The target was a bacterial nucleotidyltransferase family protein.

Target sequence: MQIHQDLSLAEIAAIVSDALTKADIIAILTGGGVVTVYSENEYQSDDLDFISPASSQKLEQAMSQLGFSKEGRYFIHPHTNYYVEFPPSPLMIGEEYIDYRECTVQKIGELDLHILTPTLCVMDRLAAFYHWNDRQSLDQAVMVAKRHPIDFQKVKSWSRKEKHQQKYQDFLDSLEN

Starting binder sequence: MRKYLEEKFEEAKQEFKEYMRDQGIHPHSRSTVLMFPDWLEENYLDLYENEEFQEILEEFMNQ

Predicted structure:
């Protein structure tokens, strides 16, 4: 499938994810773009973050075949305004390493998008809130939790390990409003 | 003065997180937050030595 101006963030993400999978590259969509997918565009990110254990060389080769070129740490394409980056591996949320097999696949059209689960997305956003007081990330976690079933016992247990039980309660309070 | 220092603190947080990503270090963890004061001392010594700025930093680090 060819990248063009009319594609949404989710569609671009799916094209990239599916192409990487077909090249035998493990890559998981993380960060704010996941919120865009799970909030049905209520939150709109400008970029796509994929975590992959693959080498920079292998990632550059695969992205080049899609028409992306690298500018610093970003991959840019002439036919979309969304840019792609590969933040440091391995996949971490707060202090916890996440096995790629805990992640999920979303169908976007005919393409497979390898992505965080809604629960992991909430945890990822809460990590920014817990450790940096990023209240915008808290709001994003609430958007996702209002739209999707969340494993609250998993989030609670993880929040205790992160030593932010009070901010977990703040998240619950914000969710009830 | 306090509001100005709080604005500078927020700017420094964002700059530090971007610096960590450029270094290949995950920004949203306690381990990374613990590196922030040394980075401030190295890159923003005048702010770091300001007593009121130190109060802001201490409140943040002790959350």

All structures and binding outcomes here were computed, not measured.

The first design changed H to M at position 28, S to Y at position 29 and F to M at position 60, and was predicted to associate far less readily than the starting binder, which remained the current lead. Originally, loop residue H28 lay against the target's A127, A128 and W132, S29 against its G94 and E95, and F60, in helix 4, against its W132. The variant could not be placed reliably, so its contacts offered no explanation.

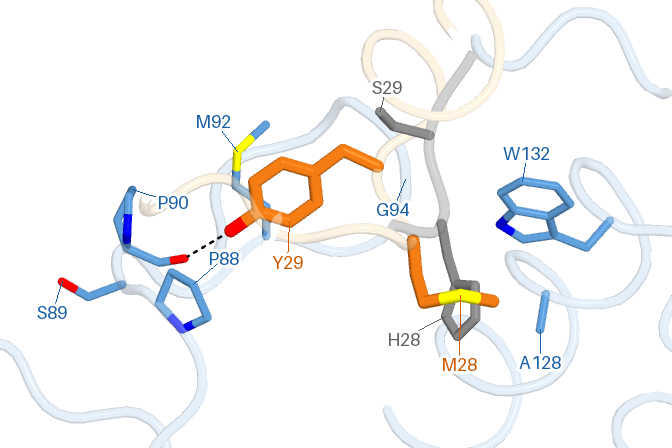
H to M at position 28 and S to Y at position 29, with old side chains gray, new ones orange, and target residues, including G94, A128 and W132, blue. Throughout, dashed lines are the polar contacts of just the one model drawn; some don't hold up in repeat predictions, and the text doesn't count them.

Changing E to H at position 18, R to Q at position 30 and V to L at position 33 greatly reduced predicted engagement. In the lead, E18 on helix 1 formed a salt bridge with target R73. On helix 2, the R30 backbone hydrogen-bonded to target E95, and V33 rested on target H131 and W132. Losing the salt bridge may have mattered, but no dependable complex emerged to show it.

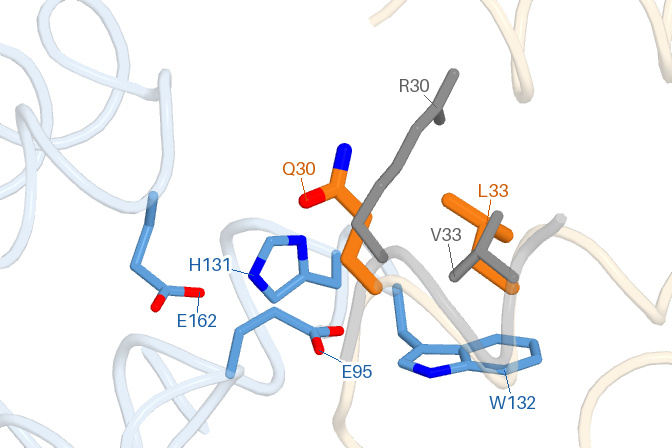
R to Q at position 30 and V to L at position 33, near target E95, H131 and W132.

With K to E at position 17, S to F at position 31 and Q to Y at position 63, predicted association was strongly disfavored relative to the lead. Binder K17 had lain against target W132, S31 had hydrogen-bonded to target E95, and the terminal Q63 to target Y130, H131, N133 and K167. The aromatic replacements may have disrupted these polar contacts, though the variant's placement was uncertain.

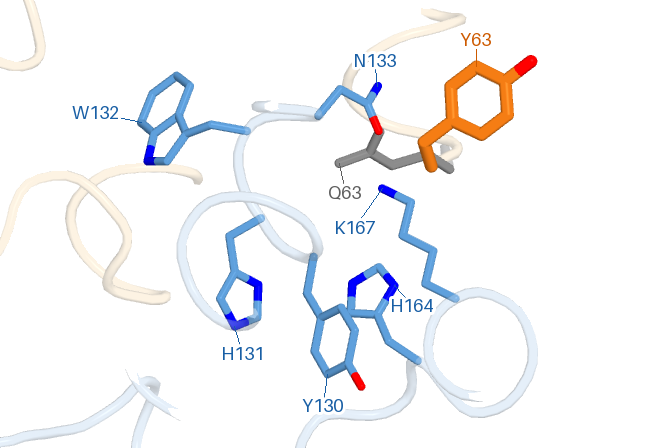
Q to Y at position 63, overlaid on the earlier design's pose, near target Y130, H131, N133 and K167.

A design with E to L at position 18 and S to E at position 29 was predicted to associate far less readily. Leucine could not keep the salt bridge to target R73, and glutamate put a negative charge at a position beside target E95. Either could have hurt, but there was no trustworthy pose to inspect.

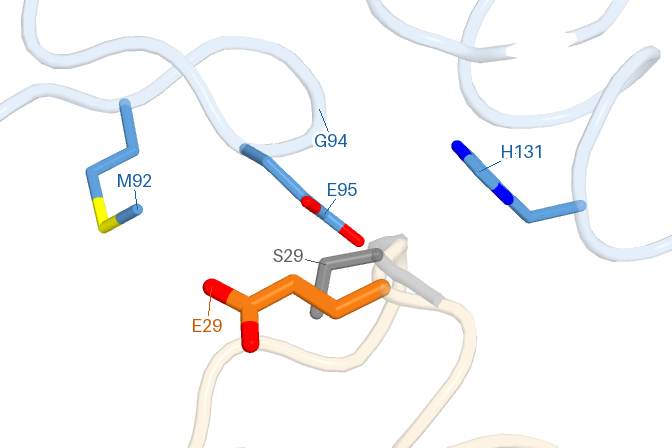
S to E at position 29, near target M92, G94, E95 and H131.

Changing F to L at position 9 improved predicted engagement, and this design became the current lead. Neither side chain at this helix 1 position touched the target consistently, so contacts did not explain the gain. The smaller hydrophobic residue may have altered the binder's own packing.

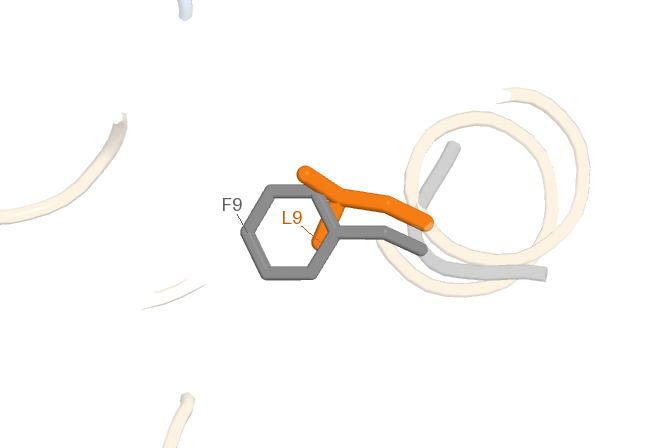
F to L at position 9, with no target residue near enough to draw.

For the binder carrying S to K at position 31, predicted association was on par with the lead, and the change was not kept. Serine, in helix 2, had hydrogen-bonded to target E95 through both backbone and side chain. Lysine kept the backbone bond and lay against the glutamate without forming a salt bridge, suggesting that the hydroxyl was replaceable.

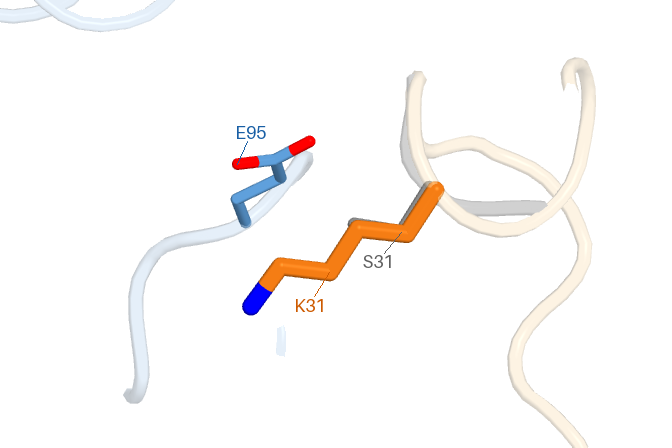
S to K at position 31, beside target E95.

The design with S to H at position 29 was predicted to associate far less readily than the lead. Histidine gained a hydrogen bond to target E95 but gave up serine's contact with target G94. Nearby, binder H26 left target M92, and binder S31 lost its bonds to target E95. The ring probably crowded the loop, costing more than its new bond supplied, which would also fit the earlier designs with tyrosine or glutamate here.

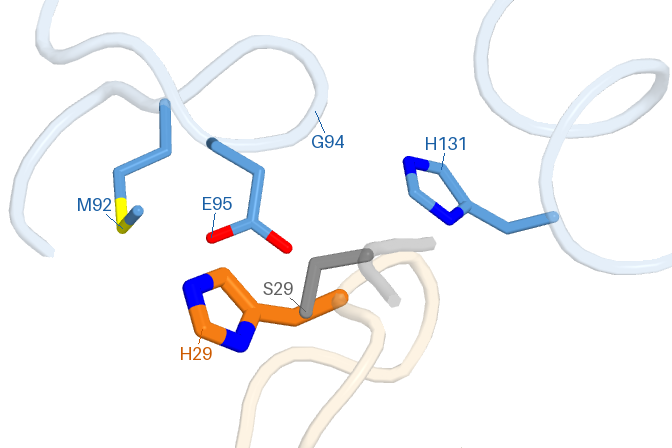
S to H at position 29, near target M92, G94 and E95.

Changing K to L at position 17 and H to Y at position 26 improved predicted engagement, and both passed into the current lead. Leucine, like lysine, lay against target W132, but offered the indole ring a wholly nonpolar partner. In the loop, tyrosine extended histidine's contact with target M92 to I93 and G94, and hydrogen-bonded to the G94 backbone, although binder R21 now sat near the like-charged target R73. The broader loop contact was a plausible benefit, but neither change was tested alone.

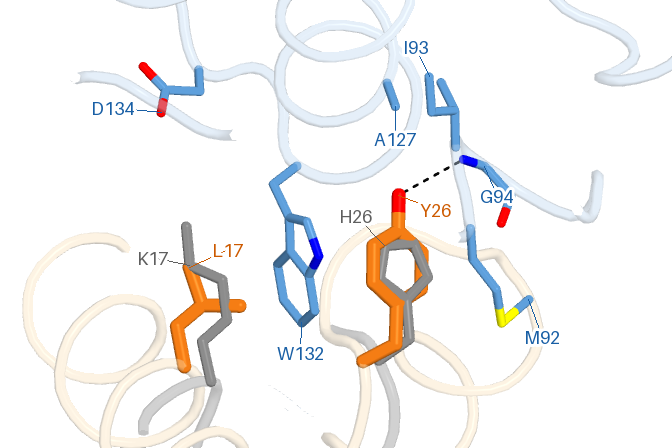
H to Y at position 26 and K to L at position 17, near target M92, I93, G94 and W132.

With R to E at position 30, predicted association was level with the lead, which stayed unchanged. The backbone hydrogen bond to target E95 survived the charge reversal. Glutamate gained a salt bridge to target K163 but also sat near the negative E95, so attraction and repulsion may have cancelled.

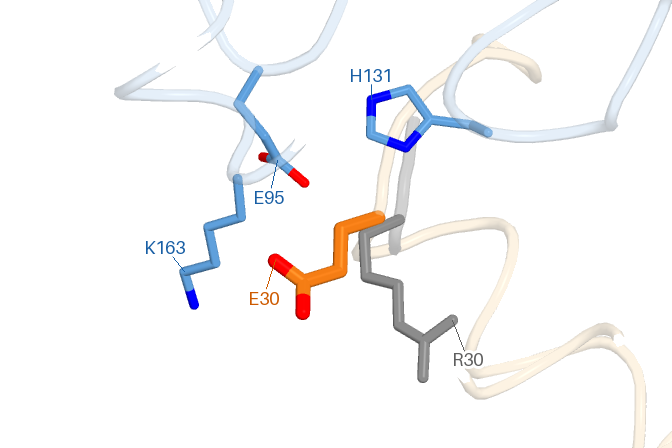
R to E at position 30, near target E95, H131 and K163.

A design with F to Y at position 16 and F to L at position 36 was predicted to associate far less readily. Both phenylalanines, from helices 1 and 2, had pressed against target W132. Tyrosine maintained that contact, but the shorter leucine hardly reached the ring, and binder S31 lost its side-chain bond to target E95. Looser packing around the tryptophan or a poorly accommodated hydroxyl could have been responsible.

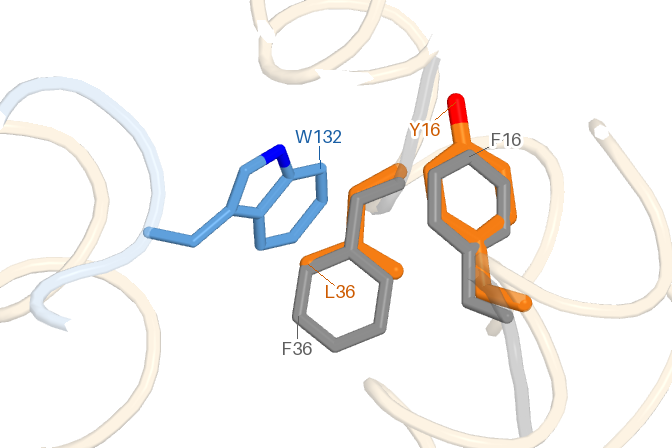
F to Y at position 16 and F to L at position 36, beside target W132.

Changing I to V at position 25, R to E at position 30 and F to Y at position 60 sharply reduced predicted engagement. Loop position 25 only grazed target P88 with either residue. Binder E30 kept its backbone bond to target E95 and again faced that like charge, now without the bridge to target K163. Binder Y60 added a hydrogen bond to the target's W132 backbone, while Q63 lost its bond to target K167. This design alone could not apportion the loss.

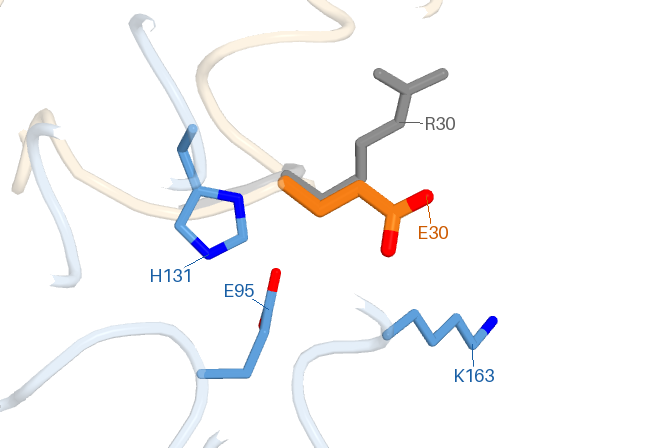
R to E at position 30, shown with target E95, H131 and K163.

For the binder carrying R to M at position 21 and Y to W at position 26, predicted association was strongly disfavored. Methionine removed a positive charge on helix 1 near target R73 and settled against that residue, P87 and P88. Tryptophan, however, lay on target P87, abandoning tyrosine's contacts with target M92, I93 and G94, including the hydrogen bond. That loss probably outweighed any relief of repulsion.

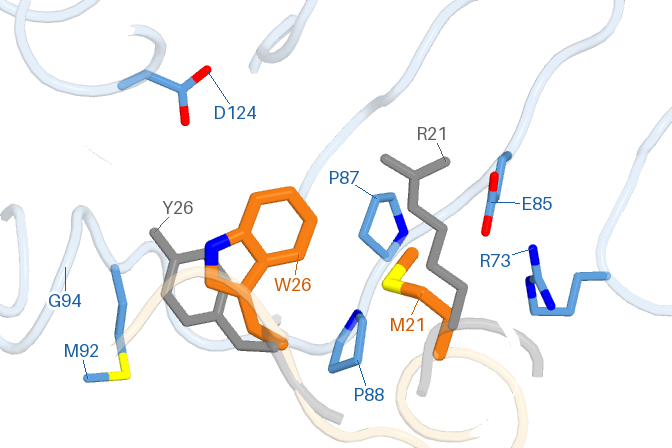
Y to W at position 26 and R to M at position 21, near target R73, P87, M92 and G94.

The design with only F to Y at position 60 was predicted to associate far less readily than the lead. Tyrosine kept the ring contact with target W132 and again bonded to its backbone, but the side-chain bonds from binder S31 to target E95 and binder Q63 to target K167 disappeared. Accommodating the hydroxyl may have shifted the binder. This change could therefore have accounted for much of the loss in the earlier combination containing it.

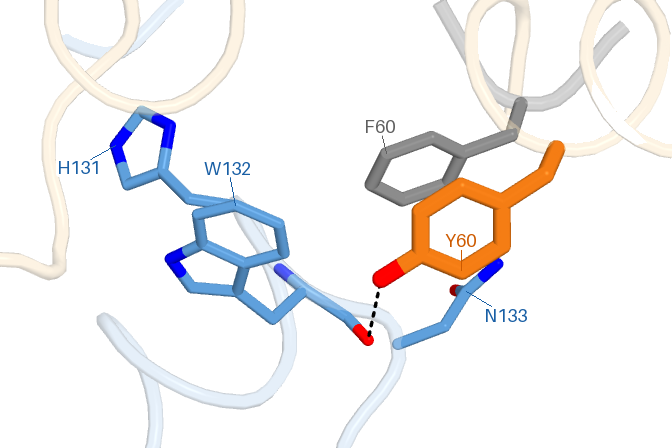
F to Y at position 60, near target H131, W132 and N133.

Changing K to F at position 13 greatly reduced predicted engagement. This helix 1 lysine had both lain along target W132 and hydrogen-bonded to its backbone. Phenylalanine offered a nonpolar surface but no side-chain donor, suggesting that the bond mattered, although no reliable pose was available to confirm this.

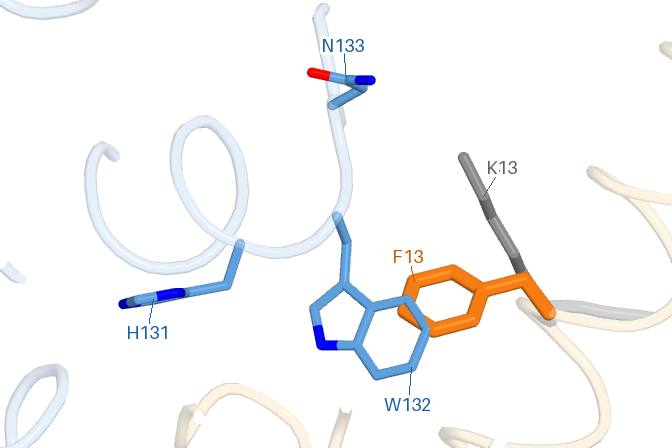
K to F at position 13, overlaid on the earlier design's pose, near target H131, W132 and N133.

With L to I at position 17, H to Y at position 28 and S to R at position 31, predicted association was favored over the current lead, and all three changes were carried forward. Isoleucine still touched target W132, and tyrosine met target A127, A128 and W132 as histidine had. Arginine kept only the backbone bond to target E95. A larger ring may have covered the nonpolar patch better, or the positive charge may have complemented the glutamate, but the contacts did not single out a cause.

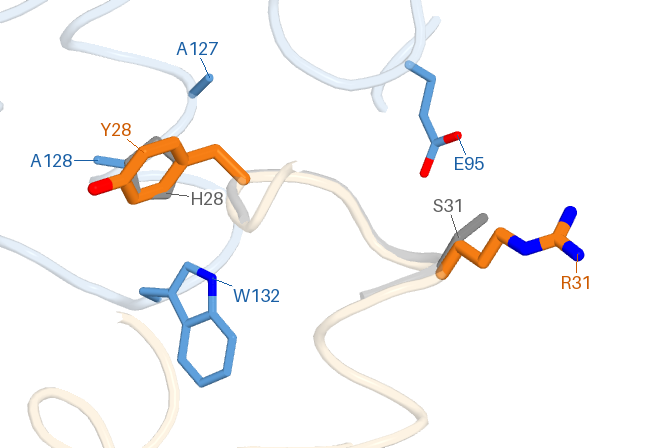
H to Y at position 28 and S to R at position 31, near target E95, A127, A128 and W132.

A design with G to V at position 24, Y to D at position 26 and P to V at position 27 was predicted to associate less readily than the lead. In this loop, position 24 still only brushed target P88, and position 27 kept its backbone bond to target W132. The short, charged aspartate lost nearly all of tyrosine's contact with target M92, I93 and G94, and binder R31 lost its bond to target E95. New contacts from binder E18 and D22 to target R73, and I25 to target P88, apparently did not compensate.

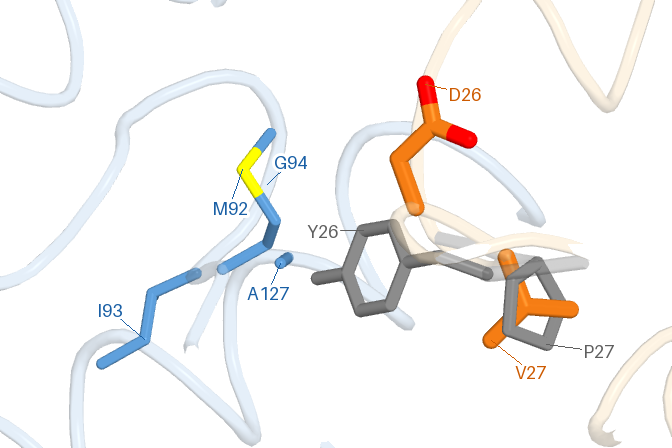
Y to D at position 26 and P to V at position 27, near target M92, I93, G94 and A127.

The best design overall thus carried L9, I17, Y26, Y28 and R31. Its interface was modelled with confidence, and it was predicted to bind far better than the starting binder.

Final binder sequence: MRKYLEEKLEEAKQEFIEYMRDQGIYPYSRRTVLMFPDWLEENYLDLYENEEFQEILEEFMNQ

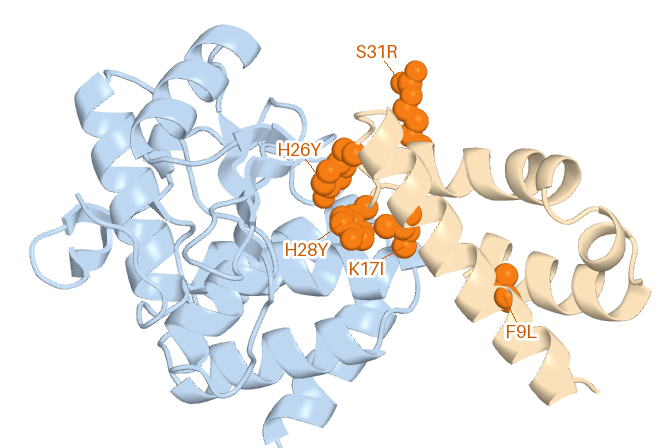
The whole final complex, with the target pale blue, the binder pale orange and side chains that differ from the start as orange spheres.

The predictions favored a binder that surrounded target W132 with nonpolar surface: phenylalanines at 16, 36 and 60, aliphatic residues at 17 and 33, and tyrosine at 28, which also covered target A127 and A128. Binder K13 and the P27 backbone added hydrogen bonds to that tryptophan. Along target M92 to E95, they favored tyrosine at 26, a small serine at 29, and backbone bonds from 30 and 31, where side chains were more negotiable. In the final model, acidic binder residues 18 and 22 paired with target R73, binder R21 with target D49 and E85, and binder Q63 with target K167. Away from the interface, leucine was preferred to phenylalanine at 9.

The clearest things to avoid, each tested alone, were phenylalanine at 13, histidine at 29 and tyrosine at 60. Tryptophan or aspartate at 26 and leucine at 36 were disfavored only in combinations. In these predictions, a new hydrogen bond was a poor trade when established contacts were lost with it.